Side-chain preferences of a minibinder against an HxlR-family regulator

A lysine in a short loop, directly beside a tryptophan, marked the otherwise mostly helical binding site on the target, an HxlR-family transcriptional regulator from Bacteroidota. All structures and outcomes described here were computed, and none was tested in the laboratory.

Target sequence: MELIDIDLIQKCPETYLLAVNDTLNVLAGKWKLPIMASLQFGKKRFKDLEKEIPKITPRMLSKELRDLELNGMVTRTVHDTFPVTIEYEFTESGKSFKNVIDAMIVWGIEHRKKVLK

Starting binder sequence: WERYIRQLEQDADDFIERVENVEKEDPELAGDEEIIEFNRKYKEFMLPFGQAFKDFALGLLRQAEAASQ

Structure prediction before any mutation:
């Protein structure tokens, strides 16, 4: 994978802007990171997520899951069971965003060692 | 190019504004001490990140503008 370079931005500035906005939309909303942290451990039902994320309301959980689904981060699967089972899990793109979060955390750990002790 | 720069600034500023106003996401929890602290920590992290991301993304876009001459 090539890093972002100026020639690519120059040729396709609109694509660059869309990618920037998509990234911001994934990070917008204080509950998205806790939801993604929970999904690190596999498929989850709505009730599982609600139980695992203290204080989140059903309204906010539903809203954030819908946003993540629209952004291509999460897949909602309806299983033909009785009662109907609905599960949420990362898409491939959602799994790859973990690498972004991990890099931020790794940087923060090293930064703290070097400046804050 | 001016149009692209304005759009990126707008999108980044919208994100920063949403972070600044995070309490508005769940007003029913406004009095909860743990949520107040969660919101504070969220802003403490995400505001510097949002500004840094904005500056970096704009920097690349402005370099592309300069290269296009």
């Amino acid at each position: 994978m090539e890093l972002i370079d100026i020639d690519l931005i120059q040729k396709c500035p609109e694509t660059y802007l869309l990618a920037v906005n998509d990234t911001l939309n994934v990070l917008a909303g204080k509950w998205k990171l806790p939801i993604m942290a929970s999904l690190q451990f596999g498929k989850k039902r709505f009730k599982d997520l609600e139980k695992e994320i203290p204080k989140i309301t059903p309204r906010m959980l539903s809203k954030e899951l819908r946003d993540l689904e629209l952004n291509g981060m999460v897949t909602r699967t309806v299983h033909d069971t009785f009662p109907v089972t609905i599960e949420y899990e990362f898409t491939e793109s959602g799994k790859s965003f973990k690498n972004v979060i991990d890099a931020m955390i790794v940087w923060g750990i090293e930064h703290r060692k070097k400046v804050l002790k | 190019w001016e149009r692209y720069i304005r759009q990126l600034e707008q999108d980044a500023d919208d994100f920063i504004e949403r972070v600044e106003n995070v309490e508005k996401e769940d007003p029913e929890l406004a009095g909860d001490e743990e949520i107040i602290e969660f919101n504070r920590k969220y802003k403490e992290f995400m505001l510097p990140f949002g500004q840094a991301f904005k500056d970096f993304a704009l920097g690349l876009l402005r370099q592309a503008e300069a290269a296009s001459q």

The 69-residue binder laid two helices along a hydrophobic stretch that included target L17, V20, L24 and L27. Its acidic connecting loop met target K30, W31 and K55. Each variant was made by editing the running best, initially this starting binder.

The first variant combined F15I, R18L and L60A, and it underperformed the starting design in silico. In helix 1, isoleucine at 15 kept target L24 and A28 but lost L27, while leucine at 18 made no lasting contact. In helix 2, alanine at 60 only grazed target I4, I6 and I9, where leucine had packed. Reduced hydrophobic contact was a plausible cause, although no edit was isolated.

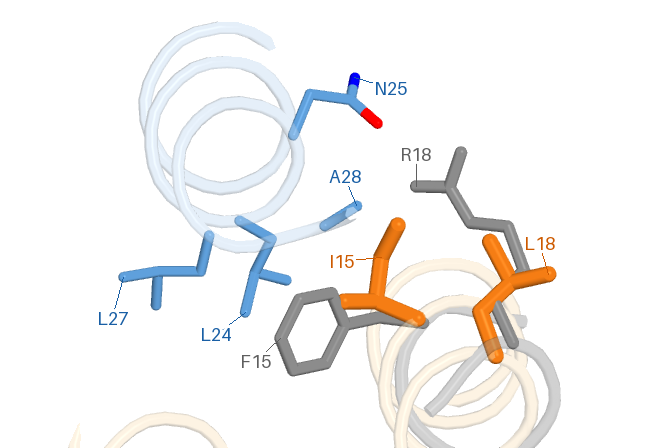
Binder edits F15I and R18L near target L24, N25, L27 and A28, with old side chains gray, new ones orange and target residues blue. Each close-up shows one of several predicted models, with close polar atoms joined by dashes; only those that persist from model to model count as bonds in the text.

D11R left predicted binding about the same and was not kept. The helix 1 aspartate had rested against target N21, whereas the longer arginine hydrogen-bonded to N21 and N25 and reached L24. These added contacts brought no clear benefit.

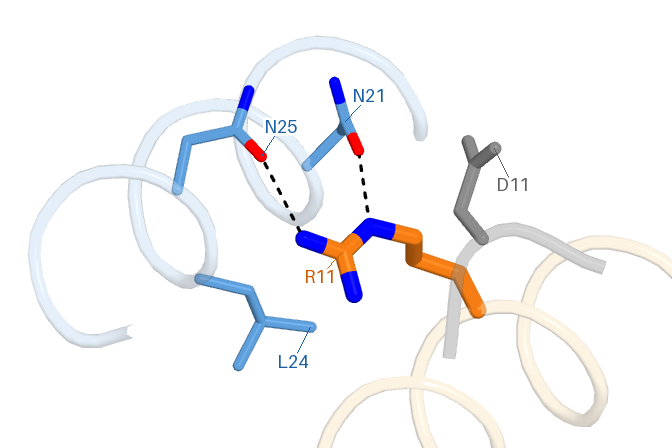
Binder edit D11R with target N21, L24 and N25.

With E25M, the binder was predicted to bind far more weakly. At the end of helix 1, glutamate had hydrogen-bonded to the backbone of target K30, while methionine merely lay against that residue. The polar contact apparently mattered more than relief from the like charge of nearby target E64.

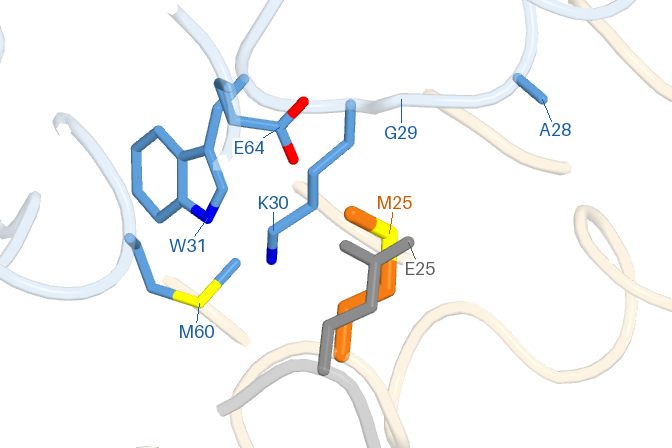
Binder edit E25M with target A28, G29, K30, W31, M60 and E64.

Y4Q, F38V and L61K together made binding less likely, by the model. Glutamine at 4, in helix 1, retained target P13 and L17 but lost E14. In helix 2, valine at 38 no longer reached target W31, and lysine at 61 left target Y16. Any of these packing losses could have contributed.

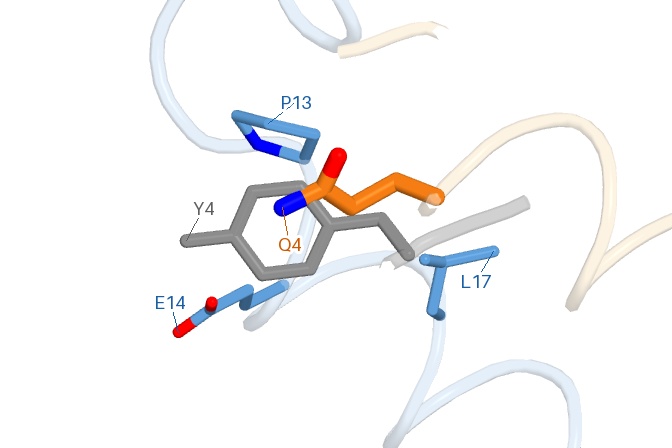
Binder edit Y4Q with target P13, E14 and L17.

The F49M variant performed on a par with the running best in silico and was set aside. The helix 2 phenylalanine had packed against target L27 and M104, whereas methionine only brushed L27. The position seemed to tolerate looser hydrophobic contact.

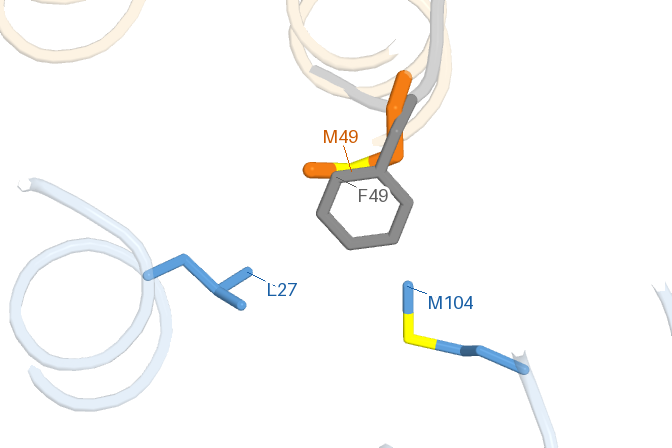
Binder edit F49M with target L27 and M104.

E17D made no appreciable difference to predicted binding and was not retained. Neither acid at this helix 1 position held a contact with the target, consistent with the neutral result.

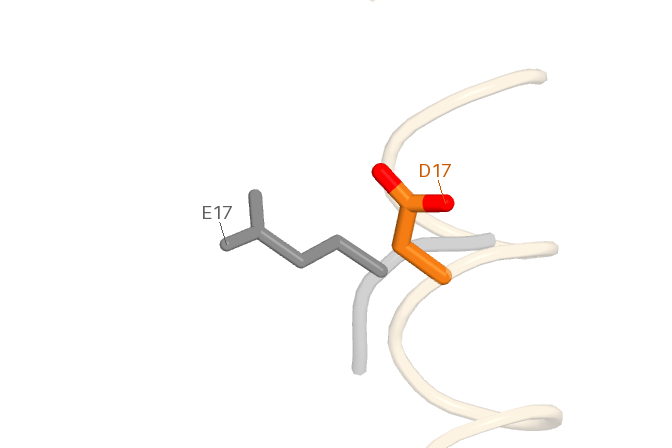
Binder edit E17D, with no target residue close enough to be drawn.

A variant carrying L8V, F15D and E25Q was far less likely to bind, by the model. It could not be placed reliably on the target, so its contacts were unknown. Binder L8 had packed against target L17, and F15 against L24, L27 and A28. Burying aspartate in that nonpolar patch would probably be costly, but the other edits may have shared responsibility.

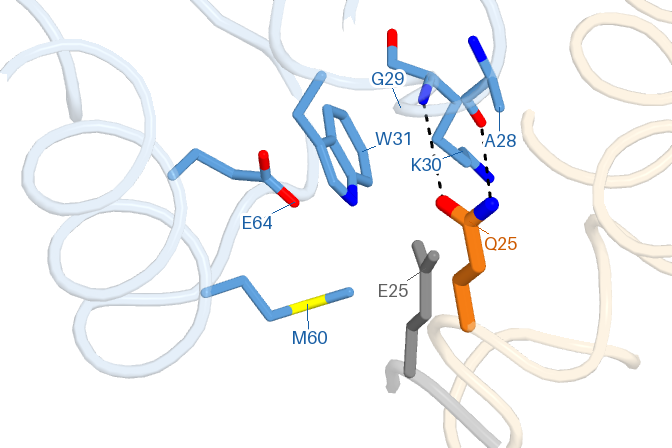
Binder edit E25Q with target A28, G29, K30, W31, M60 and E64.

A12F outperformed the running best in silico and was carried forward. The helix 1 alanine had scarcely reached target L24, whereas phenylalanine packed against both V20 and L24. Nearby, binder Q7 and L61 gained contact with target L17, while binder D11 and F53 lost their packing on target N21 and V20, respectively. The ring probably covered hydrophobic surface that a methyl group had left underused.

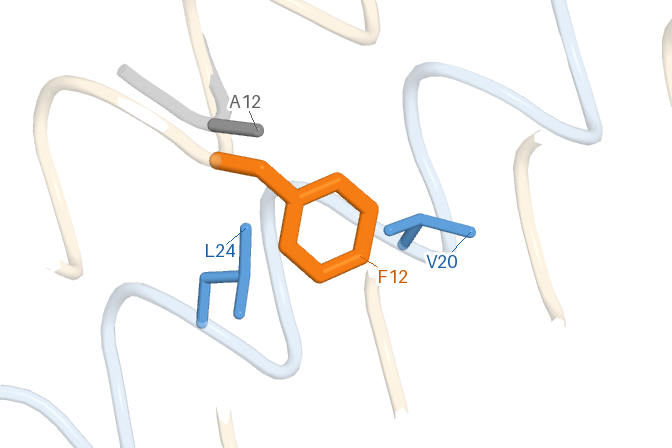
Binder edit A12F with target V20 and L24.

Adding R18P, N39W and Q63V gave a variant predicted to bind far more weakly than the new running best. No dependable binding arrangement emerged. Previously, binder R18 had touched target A28, N39 had hydrogen-bonded to target K30, and Q63 had met target I6. Proline may have disrupted helix 1, or the bulky tryptophan may have crowded the lysine.

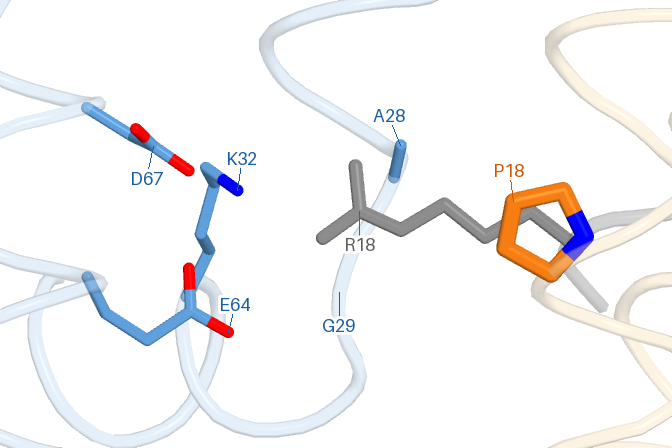
Binder edit R18P, laid onto the earlier design's pose, with target A28, G29, K32, E64 and D67.

F15Y underperformed by a wide margin in silico. Phenylalanine had sat against target L24, L27 and A28, but the tyrosine variant had no trustworthy placement. A hydroxyl may have been awkward in this nonpolar patch, although no contacts were available to confirm that.

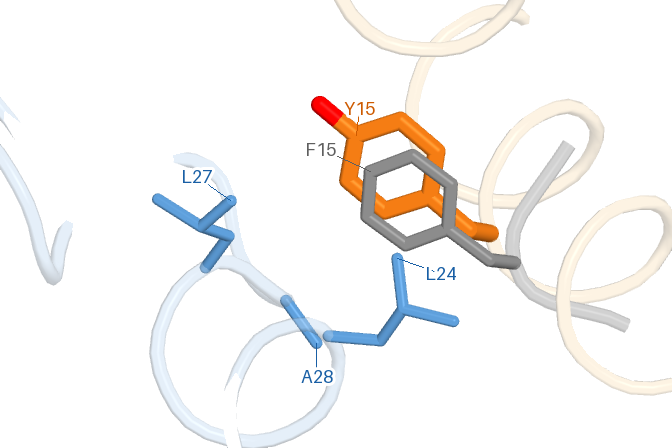
Binder edit F15Y with target L24, L27 and A28.

The combination of D11R, F15Y and E65K roughly matched the running best in silico and was not adopted. Here tyrosine kept the packing against target L24, L27 and A28, and arginine at 11 hydrogen-bonded to target N21 and N25. Binder position 65 stayed clear of the target. Tyrosine could therefore fit in some settings, perhaps because the arginine, one helical turn away, steadied it.

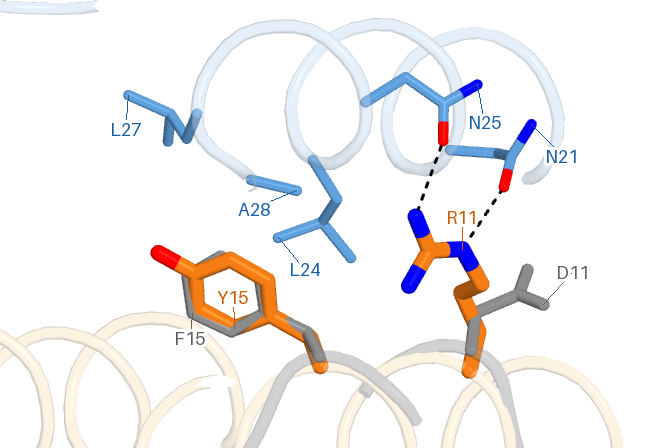
Binder edits F15Y and D11R with target N21, L24, N25, L27 and A28.

By the model, A57W made binding much less likely. The backbone of this helix 2 alanine had hydrogen-bonded to target Y16. Tryptophan packed against target Y16 and V20, but that bond disappeared, as did the contact of binder S68 with target Q10. A small side chain probably allowed a close approach that the large ring disturbed.

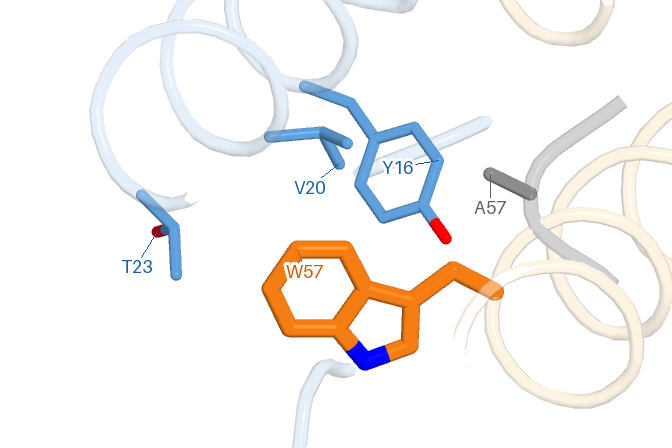
Binder edit A57W with target Y16, V20 and T23.

D11N, F15W and L61D jointly led to far weaker predicted binding. The position of the binder became uncertain, leaving only the old contacts as a guide. Tryptophan may have been too large for the patch at target L24, L27 and A28, and aspartate was a poor chemical substitute for a leucine lying against target Y16 and L17.

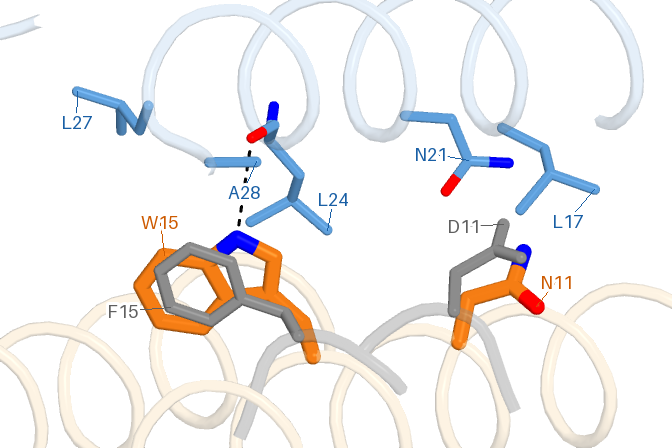
Binder edits F15W and D11N with target L17, N21, L24, L27 and A28.

The variant with D11R, R18E and F56D was predicted to bind more tightly, and it became the running best. Arginine at 11 again hydrogen-bonded to target N21 and N25. Glutamate at 18 had little contact with target A28, but it replaced a positive charge near target K32 with a negative one. Position 56, in helix 2, had no stable contact before or after. Elsewhere, binder E25 engaged target G29 and the K30 backbone, and binder F45 met target W107. Relief of repulsion was a reasonable explanation, given that D11R alone had been neutral earlier, but the edits could not be credited separately.

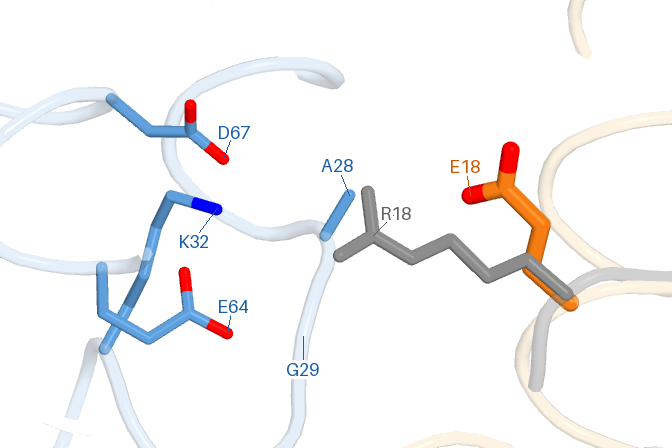
Binder edit R18E with target A28, G29, K32, E64 and D67.

Against this running best, F15L underperformed greatly in silico. Leucine kept target A28 but lost L24 and L27, and binder E25 lost its hold on target G29, K30 and R59. Hydrophobicity alone seemed insufficient at position 15, where the reach and flat shape of the ring probably mattered.

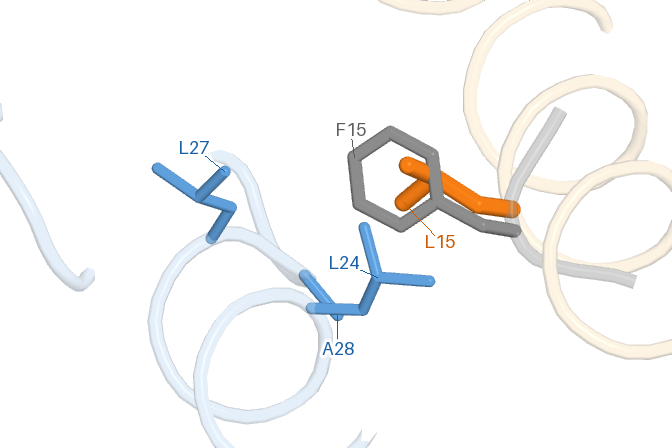
Binder edit F15L with target L24, L27 and A28.

After D26S, predicted binding was much weaker. The loop aspartate had formed a salt bridge with target K30, hydrogen-bonded to W31 and touched M60. Serine offered only a hydrogen bond to K30, and binder E28 and L29 lost interactions with target T57. The carboxylate appeared both to pair with the lysine and to position the surrounding loop.

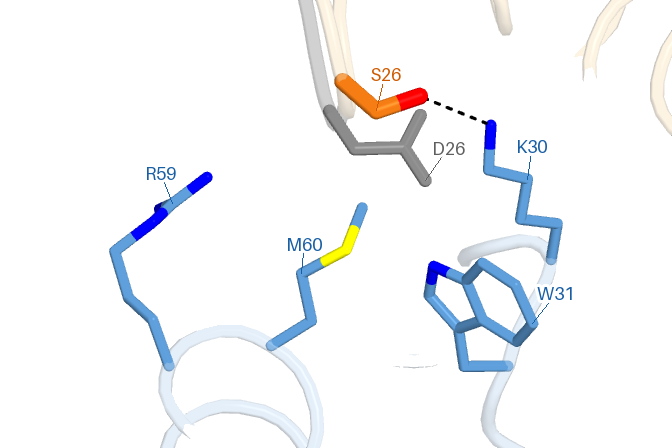
Binder edit D26S with target K30, W31, R59 and M60.

The V22W variant was far less likely to bind, according to the model. Late in helix 1, valine had rested against target K30, and tryptophan added contact with G29. However, binder E25 lost target G29 and its bond to the K30 backbone, and binder E28 lost its bond to target T57. The larger ring may have displaced these neighbors.

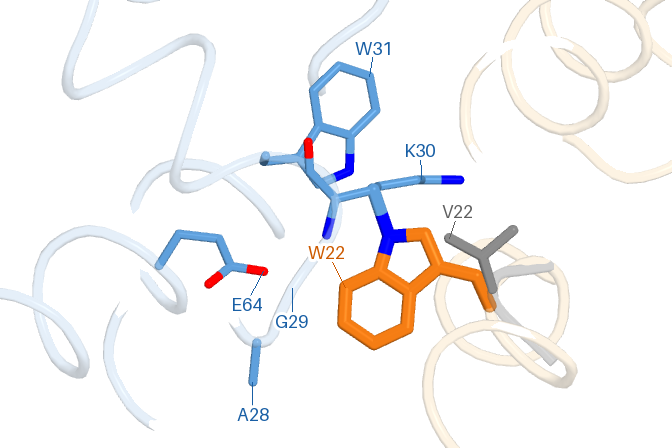
Binder edit V22W with target A28, G29, K30, W31 and E64.

E28I underperformed the running best in silico. The loop glutamate had hydrogen-bonded to target T57 and formed a salt bridge with R59. An isoleucine side chain can do neither, and its lack of any persistent contact probably accounted for the decline.

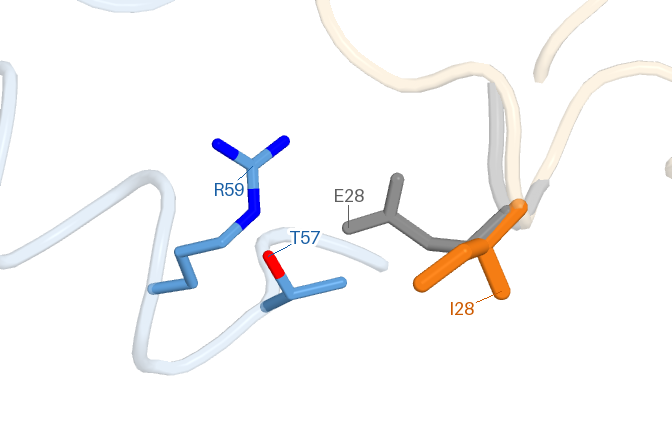
Binder edit E28I with target T57 and R59.

A variant combining F15I, D26S and F49R was predicted to bind far more weakly than the running best. Its placement was too uncertain to reveal new contacts. In helix 2, binder F49 had packed against target L27, M104 and W107, a nonpolar surface probably ill suited to a charged arginine. The other edits removed the ring covering target L24, L27 and A28 and the acid paired with target K30. Because D26S alone had already caused a large decline, the contribution of each edit remained unclear.

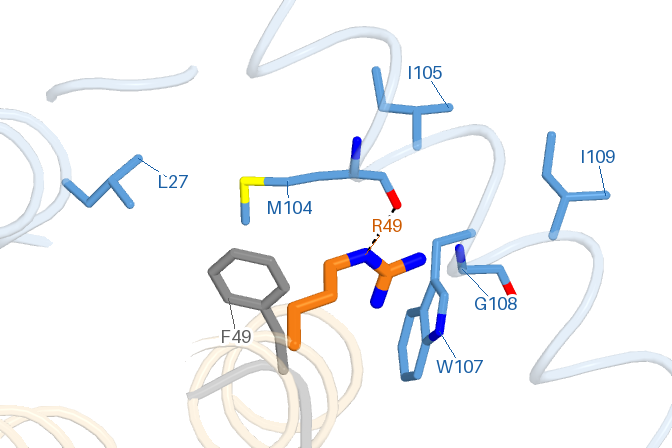
Binder edit F49R with target L27, M104, I105, W107, G108 and I109.

The best design overall carried D11R, A12F, R18E and F56D. It far outperformed the starting binder in silico, and its interface was predicted with confidence.

Final binder sequence: WERYIRQLEQRFDDFIEEVENVEKEDPELAGDEEIIEFNRKYKEFMLPFGQAFKDDALGLLRQAEAASQ

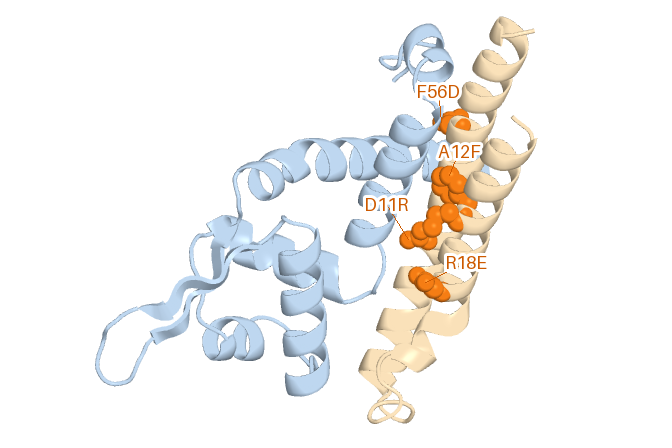
The whole final complex, with the target pale blue, the binder pale orange and side chains that differ from the start as orange spheres.

Overall, the predictions favored phenylalanine at binder positions 12 and 15, covering target V20, L24, L27 and A28. At 15, leucine fared poorly and tyrosine was tolerated only alongside other edits. Binder Y4, F38, L60 and L61 extended the packing, although they were edited only in combinations, while position 49 accepted methionine as well as phenylalanine.

Around target K30, W31, T57 and R59, the predictions favored the acidic side chains of binder E25, D26 and E28. They also favored arginine at 11, glutamate at 18 near target K32 and aspartate at 56, taken as a set. Compact residues were preferred at binder positions 22 and 57, where tryptophan added packing at the expense of hydrogen bonds. By the model, the changes to avoid were crowding those close approaches, removing the acids in and beside the binder loop, and giving up the ring at position 15.